A tyrosine on one helix of the target, a haloacid dehalogenase-like hydrolase from Eubacteriales, sits between a patch of other aromatic rings and a loop carrying an aspartate. An 84-residue minibinder lays its second and third helices across this site.

Target sequence: MKGIIFNLNNNIKTIDGYNFIINMLKNLNIPWIELKNDSIYDFYETPIDIENCIFISDSQENLNLAQNLNIKYAIKLNTDKNNSKDKHDIKNLYDLYNKYFNTLFLN

Starting binder: SPDVERIKRRIEAIKKVKDLDEKMDLLQSVFNTALNVYQGAKDLVDRGIAPRENEALMRAVKALMKEIIAMKAETERKQRAQNQ

A model of the two together, with the target as the first chain:
């Protein structure tokens, strides 16, 4: 696994666990990028090895595009109180660690 | 393991901290210590050095890391509530 791509409408700094995840990425020298929704062509033209990244988005449209690009881990961030019952979604960035990061980057 | 007992003692001390900003800083510090212990043990296992002992250490520290993350998540929820 090569890195993390954040594609979020909301300011990522407002999401619980942001400082924790960024500290982890820095300590482990794991690259990350933020792709804005208005930068959808950057999604297709990004120089990072996108297929081997965790792609995190709150946009179902962009998650569908990620699947079409064979991104193995396209994960929905859903911060709504009426949380999805899909156990693969993440609610915050601590949840990202617990469900994916620990397994994919630490082992 | 002395590393496991030291981390456990730090976690118990952190539970008593009232200032949420200080508590979060301490939780991050002890998590970094636990992560370093975990990675060191994994390196020794990968090299075939005392693998049973170091696998047991990995499991014990991973459980402590999970506890620390739960405490960080709760502390951050309280920080946000306090600031609203």
């Amino acid at each position: 696994m090569k890195g993390i791509i954040f594609n979020l409408n909301n300011n990522i700094k407002t999401i619980d666990g942001y400082n924790f995840i960024i500290n982890m990425l820095k300590n482990l020298n794991i690259p990350w990028i933020e792709l804005k929704n208005d930068s959808i062509y950057d999604f297709y033209e990004t120089p990072i090895d996108i297929e081997n990244c965790i792609f995190i988005s709150d946009s179902q449209e962009n998650l569908n595009l990620a699947q079409n690009l064979n991104i193995k881990y396209a994960i929905k961030l859903n911060t709504d109180k009426n949380n999805s019952k899909d156990k693969h979604d993440i609610k915050n960035l601590y949840d990202l660690y617990n469900k994916y990061f620990n397994t994919l980057f630490l082992n | 393991s002395p590393d496991v007992e030291r981390i456990k003692r730090r976690i118990e001390a952190i539970k008593k901290v009232k200032d949420l900003d200080e508590k979060m800083d301490l939780l991050q510090s002890v998590f970094n210590t636990a992560l370093n212990v975990y990675q060191g043990a994994k390196d020794l296992v990968d090299r075939g050095i005392a693998p049973r002992e170091n696998e047991a250490l990995m499991r014990a520290v991973k459980a402590l890391m999970k506890e620390i993350i739960a405490m960080k998540a709760e502390t951050e929820r309280k920080q946000r509530a306090q600031n609203q």

The structures and binding changes described here all come from prediction, and none was measured at the bench. Each step edits the parent, meaning the best binder up to that point.

## Step 1: position 73

A73→R, on helix 3, is predicted to diminish binding sharply. The parent's alanine rests against that tyrosine, target Y94, whereas the arginine variant cannot be placed reliably. A space suited to a methyl group probably cannot take a long, charged chain.

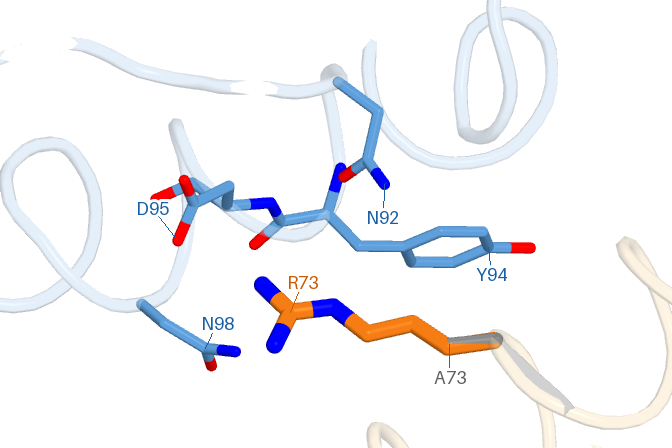
A73→R laid onto the parent's pose near target Y94 and D95, with the old side chain gray, the new one orange and target residues blue. Here and below, any dashes link polar atoms that lie close in one sampled model; only those that persist from model to model count as bonds in the text.

## Step 2: position 73

With A73→K, the design is a far poorer predicted binder. Lysine is slimmer than arginine, yet it too leaves the docking uncertain, which again suggests little room against target Y94.

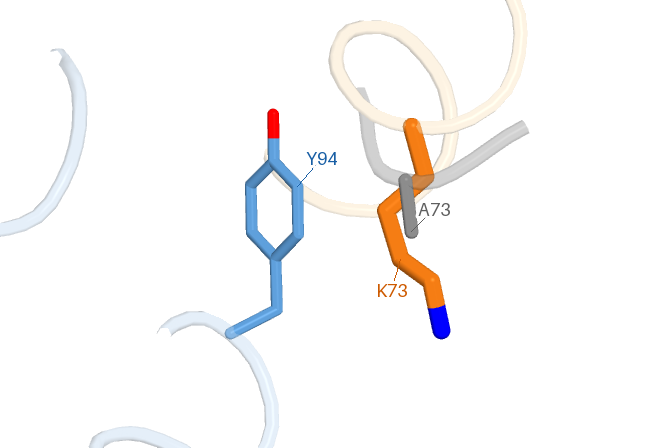
A73→K beside target Y94.

## Step 3: position 62

K62→M, on helix 3, underperforms badly in silico. The lysine only grazes target N102 and N107, but swapping it for an uncharged chain of similar length leaves no dependable complex. Such light contacts do not explain the loss.

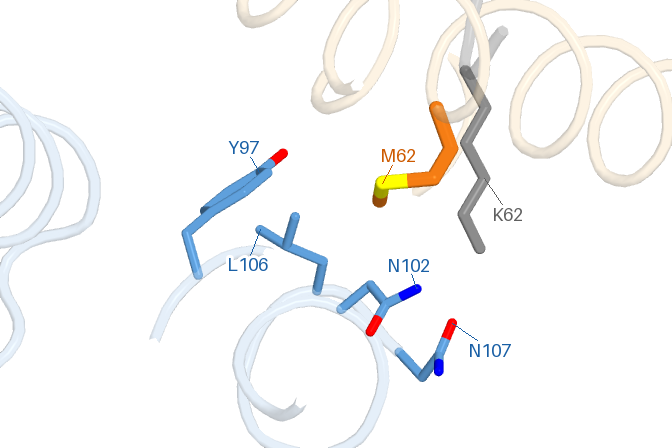
K62→M with target Y97, N102 and N107.

## Step 4: positions 28 and 38

The helix 2 pair Q28→H/Y38→N gives a much poorer predicted binder. In the parent, Q28 brushes target F20 and N23, and Y38 hydrogen-bonds to target N107; the variant has no settled position. Asparagine may lack the tyrosine's reach, but either edit could be responsible.

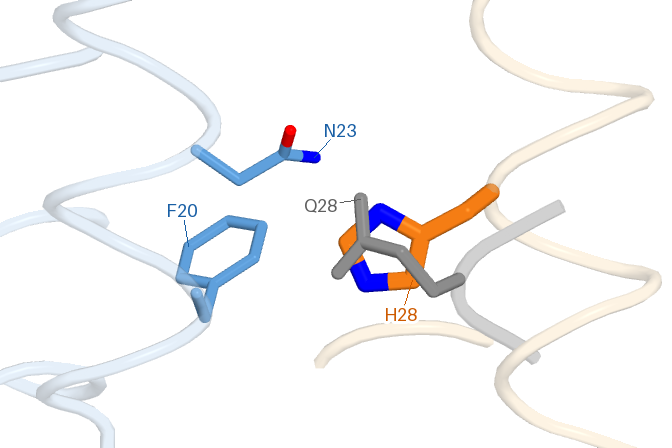
Q28→H laid onto the parent's pose beside target F20 and N23.

## Step 5: position 76

Reversing a charge on helix 3 with E76→R greatly diminishes predicted binding. The glutamate lies against target D16 and Y94, hydrogen-bonding to that tyrosine and to the backbone of target G17. Arginine might seem a better neighbour for an aspartate, yet no convincing complex emerges. The carboxylate's hydrogen bonds probably outweigh the repulsion between the two acids.

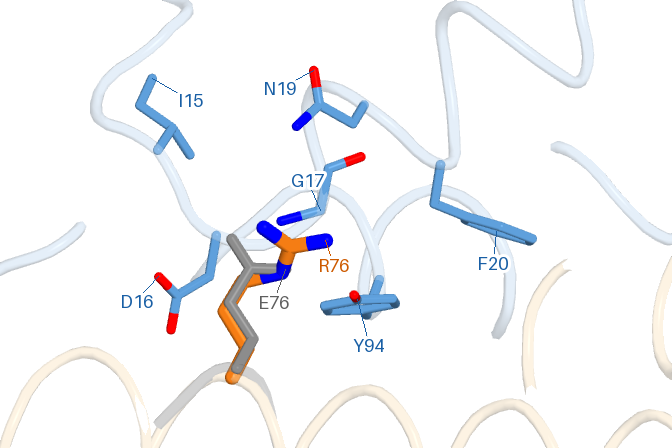
E76→R laid onto the parent's pose among target D16, G17 and Y94.

## Step 6: position 80

R80→S, near the end of helix 3, heavily underperforms the parent in silico. The arginine forms a salt bridge with target D16 and a hydrogen bond to the backbone of target T14. Serine, short and neutral, presumably cannot hold this loop, and the binder's placement becomes uncertain.

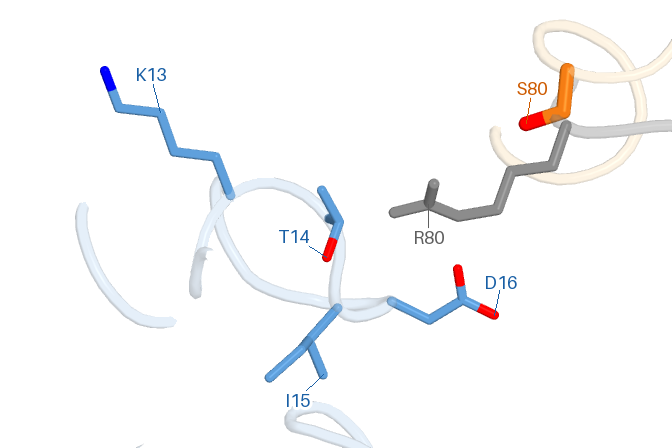
R80→S facing target T14 and D16.

## Step 7: position 69

I69→V, on helix 3, is predicted to boost binding greatly. Valine keeps the isoleucine's contacts with target F20, Y94 and Y97 and adds target N98. Elsewhere, binder K62 gains contact with target N102, while binder K42 leaves target N107. Having one carbon fewer may let the helix seat more comfortably on the rings. This variant becomes the parent.

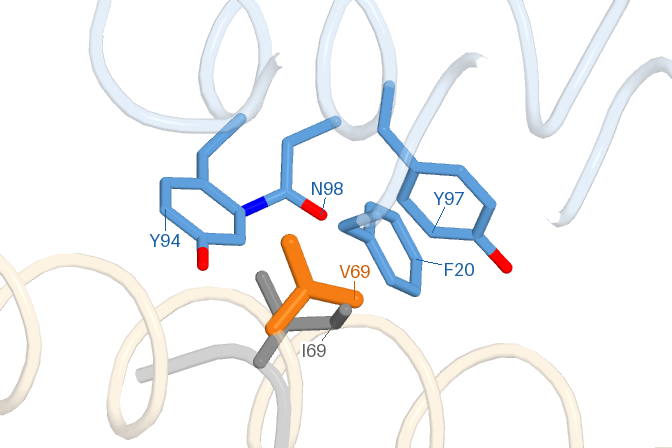
I69→V among target F20, Y94, Y97 and N98.

## Step 8: positions 39 and 69

Q39→Y/V69→L makes a far poorer predicted binder. Binder Q39, on helix 2, only skims target L28, while binder V69 sits in the aromatic patch; the variant cannot be docked with confidence. Leucine's larger, differently branched chain may fit the patch poorly, though the new tyrosine could also be at fault.

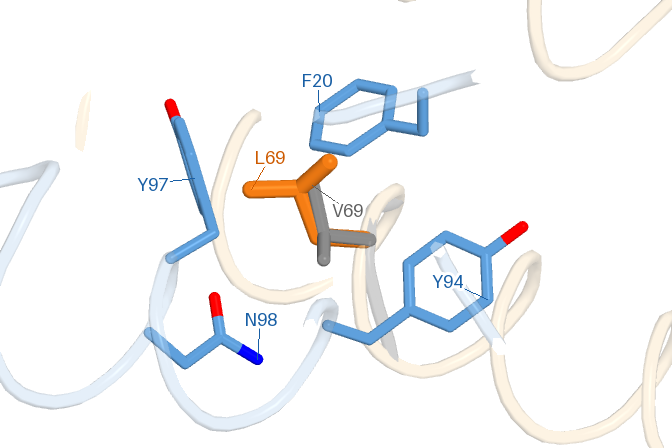
V69→L laid onto the parent's pose against target F20, Y94 and Y97.

## Step 9: positions 55 and 80

E55→R/R80→K, both on helix 3, outperforms the parent in silico. Position 55 has no lasting target contact before or after. Lysine at 80 keeps the salt bridge to target D16 but here lacks the arginine's bond to the target T14 backbone. The contacts do not explain the gain, and neither edit can be credited alone. Both are carried forward.

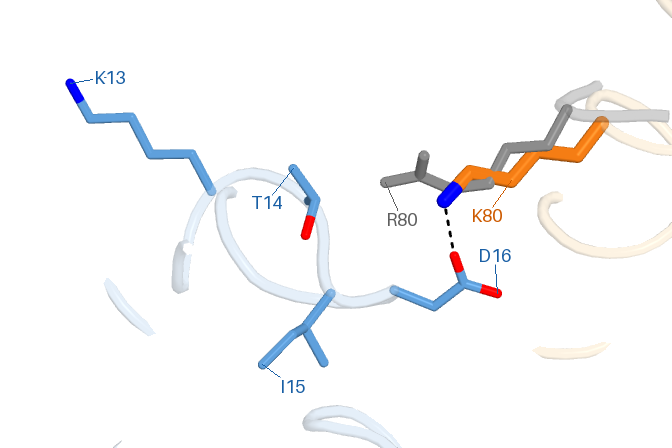
R80→K beside target T14 and D16.

## Step 10: position 73

On the updated parent, A73→R is predicted to diminish binding severely. The alanine's contact with target Y94 again gives way to an unreliable complex, so the intervening edits have apparently opened no room here.

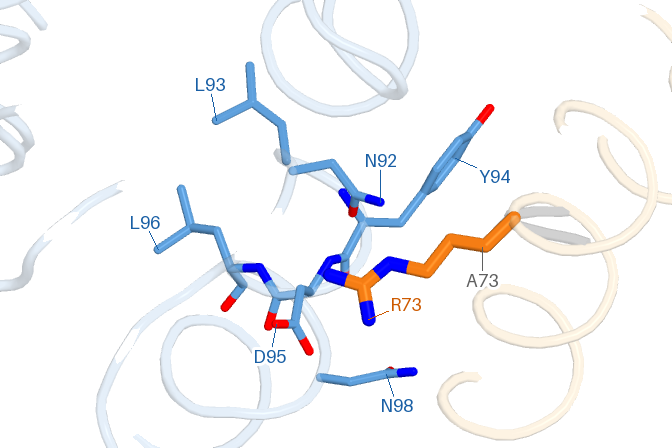
A73→R laid onto the parent's pose near target Y94, D95 and N98.

## Step 11: position 72

K72→A, on helix 3, leaves predicted binding essentially unchanged. Alanine still touches target F20 and Y94, and its backbone hydrogen-bonds to the latter. Binder Q28 also picks up target F20, and binder N32 bonds to target N23. The lysine's charge seems dispensable, but with no clear gain the parent keeps K72.

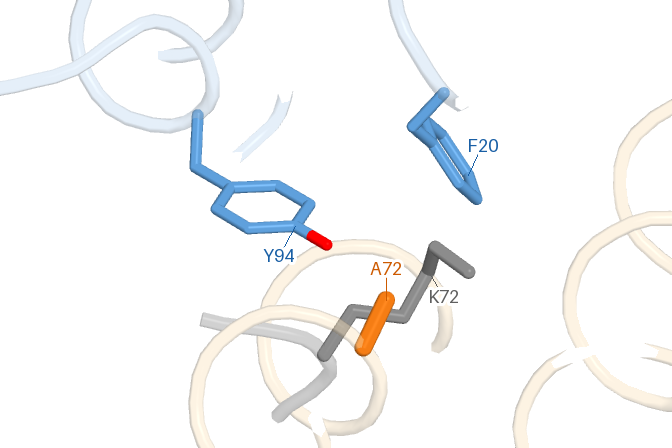
K72→A with target F20 and Y94.

## Step 12: positions 35 and 73

The L35→F/A73→V variant underperforms by a wide margin in silico. On helix 2, the parent's leucine only just reaches target M24, whereas phenylalanine meets target M24, N27, L28 and L106. Valine at 73 still touches target Y94. More contact need not mean a better fit: crowding at 73 would agree with the earlier steps, although the phenylalanine may contribute.

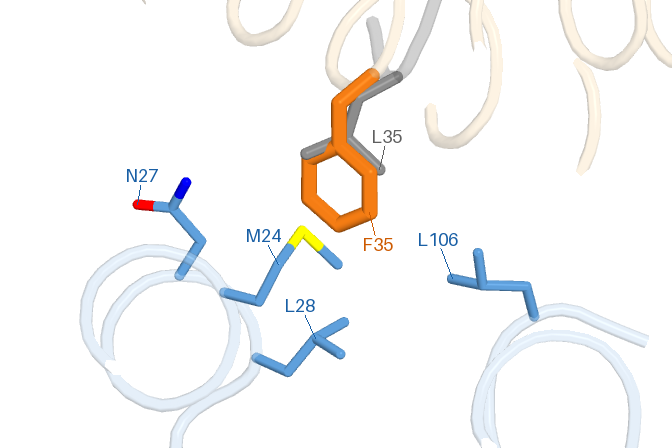
L35→F among target M24, N27, L28 and L106.

## Step 13: position 72

Predicted binding diminishes steeply with K72→Y. The ring touches target F20 and Y94 as the lysine does, but binder V69 loses its packing against target Y94, and binder E76 and K80 lose theirs against target D16. Since alanine is tolerated, the likely trouble is rigid bulk displacing helix 3.

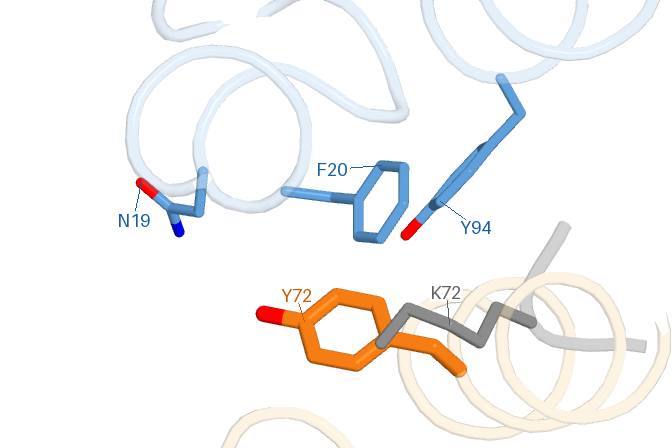
K72→Y beside target N19, F20 and Y94.

## Step 14: position 38

Y38→F performs on a par with the parent in silico. Removing the hydroxyl costs the hydrogen bonds to the backbone of target L106 and N107, but the ring stays against that leucine, and binder K42 now bonds to the target N107 backbone. The hydroxyl appears optional, and the parent stays as it is.

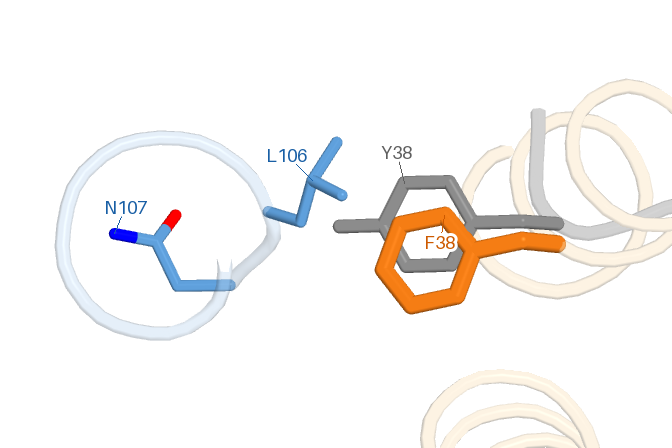
Y38→F with target L106 and N107.

## Step 15: positions 72 and 80

Combining K72→S/K80→Y yields a poorer predicted binder. Serine keeps target Y94, adding a backbone hydrogen bond to it, but loses target F20. Tyrosine at 80 gives up the salt bridge to target D16 and finds no steady partner, while binder N32 gains a bond to target N23. Given the tolerance for alanine at 72, the lost bridge is the likelier cause, though it is not isolated.

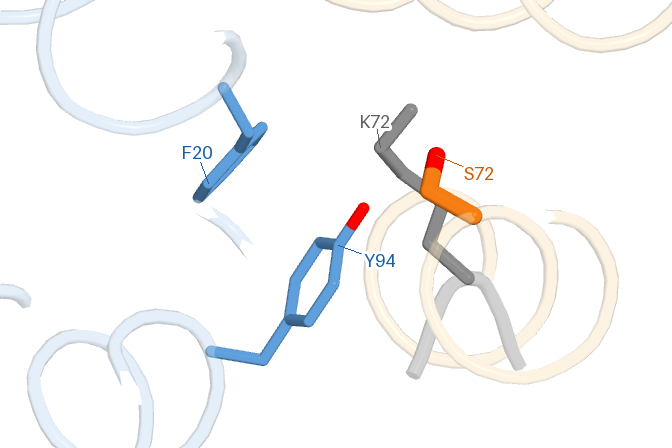
K72→S near target F20 and Y94.

## Step 16: position 76

E76→Q strongly underperforms in silico. Glutamine keeps roughly the glutamate's shape and removes the repulsion with target D16, yet the binder finds no trustworthy placement. Together with the arginine result, this points to the carboxylate itself, perhaps as a strong hydrogen-bond acceptor for target Y94.

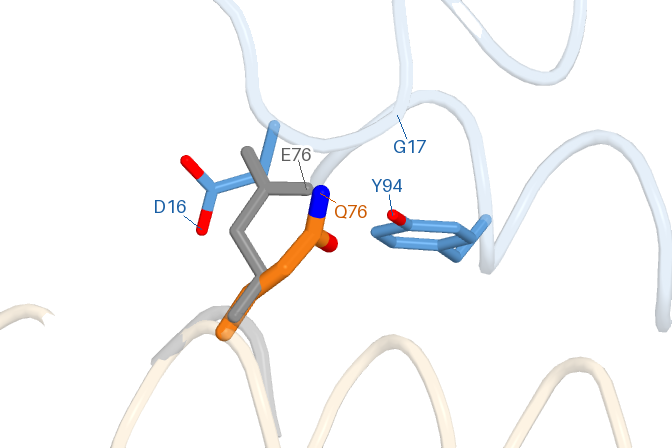
E76→Q laid onto the parent's pose beside target D16, G17 and Y94.

## Step 17: position 38

Y38→T is predicted to diminish binding. Threonine loses the tyrosine's hold on target L106 and N107, even as binder L35 and K42, respectively, pick up those residues. Since phenylalanine serves here, the ring's reach and surface are probably what count.

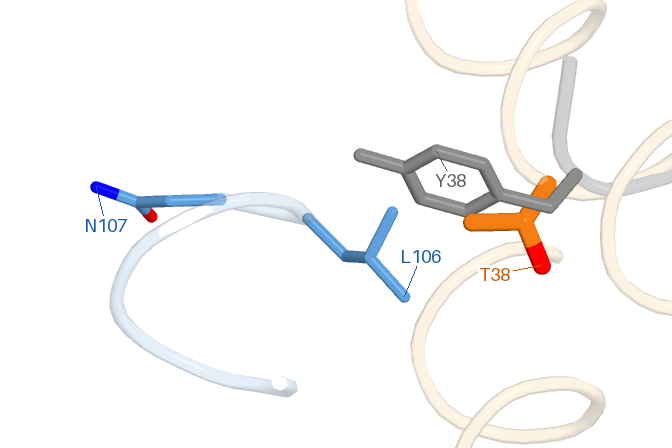
Y38→T facing target L106 and N107.

## Step 18: position 66

K66→D, on helix 3, makes a better predicted binder. The lysine lies against target N98 and N102, its backbone bonding to the former; aspartate instead hydrogen-bonds to target Y97. Binder M65 also gains target Y97, and binder K42 gains target F105. A short acceptor for the tyrosine hydroxyl may help draw these helices together. The edit is kept.

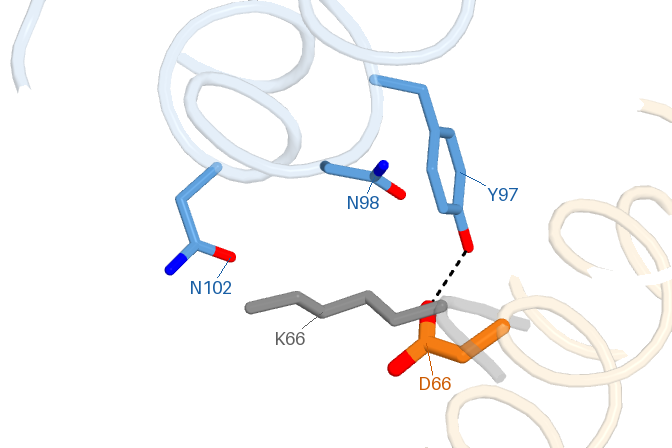
K66→D with target Y97, N98 and N102.

## The resulting design

The best design overall carries E55→R/K66→D/I69→V/R80→K and is a far better predicted binder than the start.

Final binder: SPDVERIKRRIEAIKKVKDLDEKMDLLQSVFNTALNVYQGAKDLVDRGIAPRENRALMRAVKALMDEIVAMKAETERKQKAQNQ

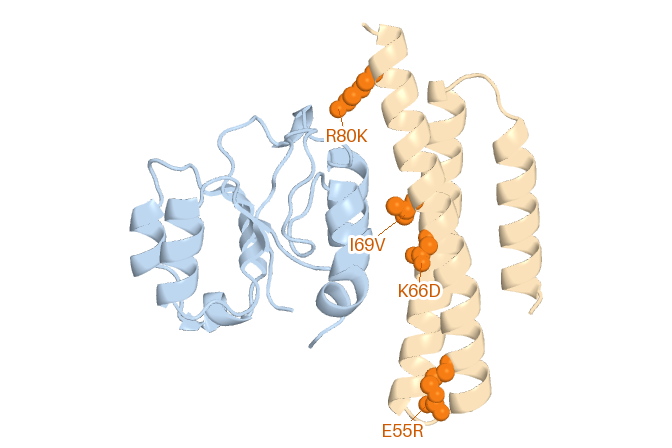
The final complex, with the target pale blue, the binder pale orange and side chains that differ from the start as orange spheres.

## What this target wants

The predictions favor compact side chains where helix 3 crosses target F20, Y94 and Y97: valine at binder position 69 and alanine at 73. Around them, they favor glutamate at 76 for target Y94 and the G17 backbone, aspartate at 66 for target Y97, and lysine or arginine at 80 for target D16. Position 72 accepts lysine or alanine, and lysine is preferred to methionine at 62, for unclear reasons.

On helix 2, they favor an aromatic ring at 38, which in the final model lies against target F101 and F105. Binder F31 and L35 add hydrophobic contact, and binder Q28 and N32 hydrogen-bond to target N23, though none of these four is tested alone.

The predictions argue against long, charged chains at 73, a bulky ring at 72, a small residue at 38, and removing the charge at 76 or 80. On this surface they reward close fit and well-placed polar partners over added bulk.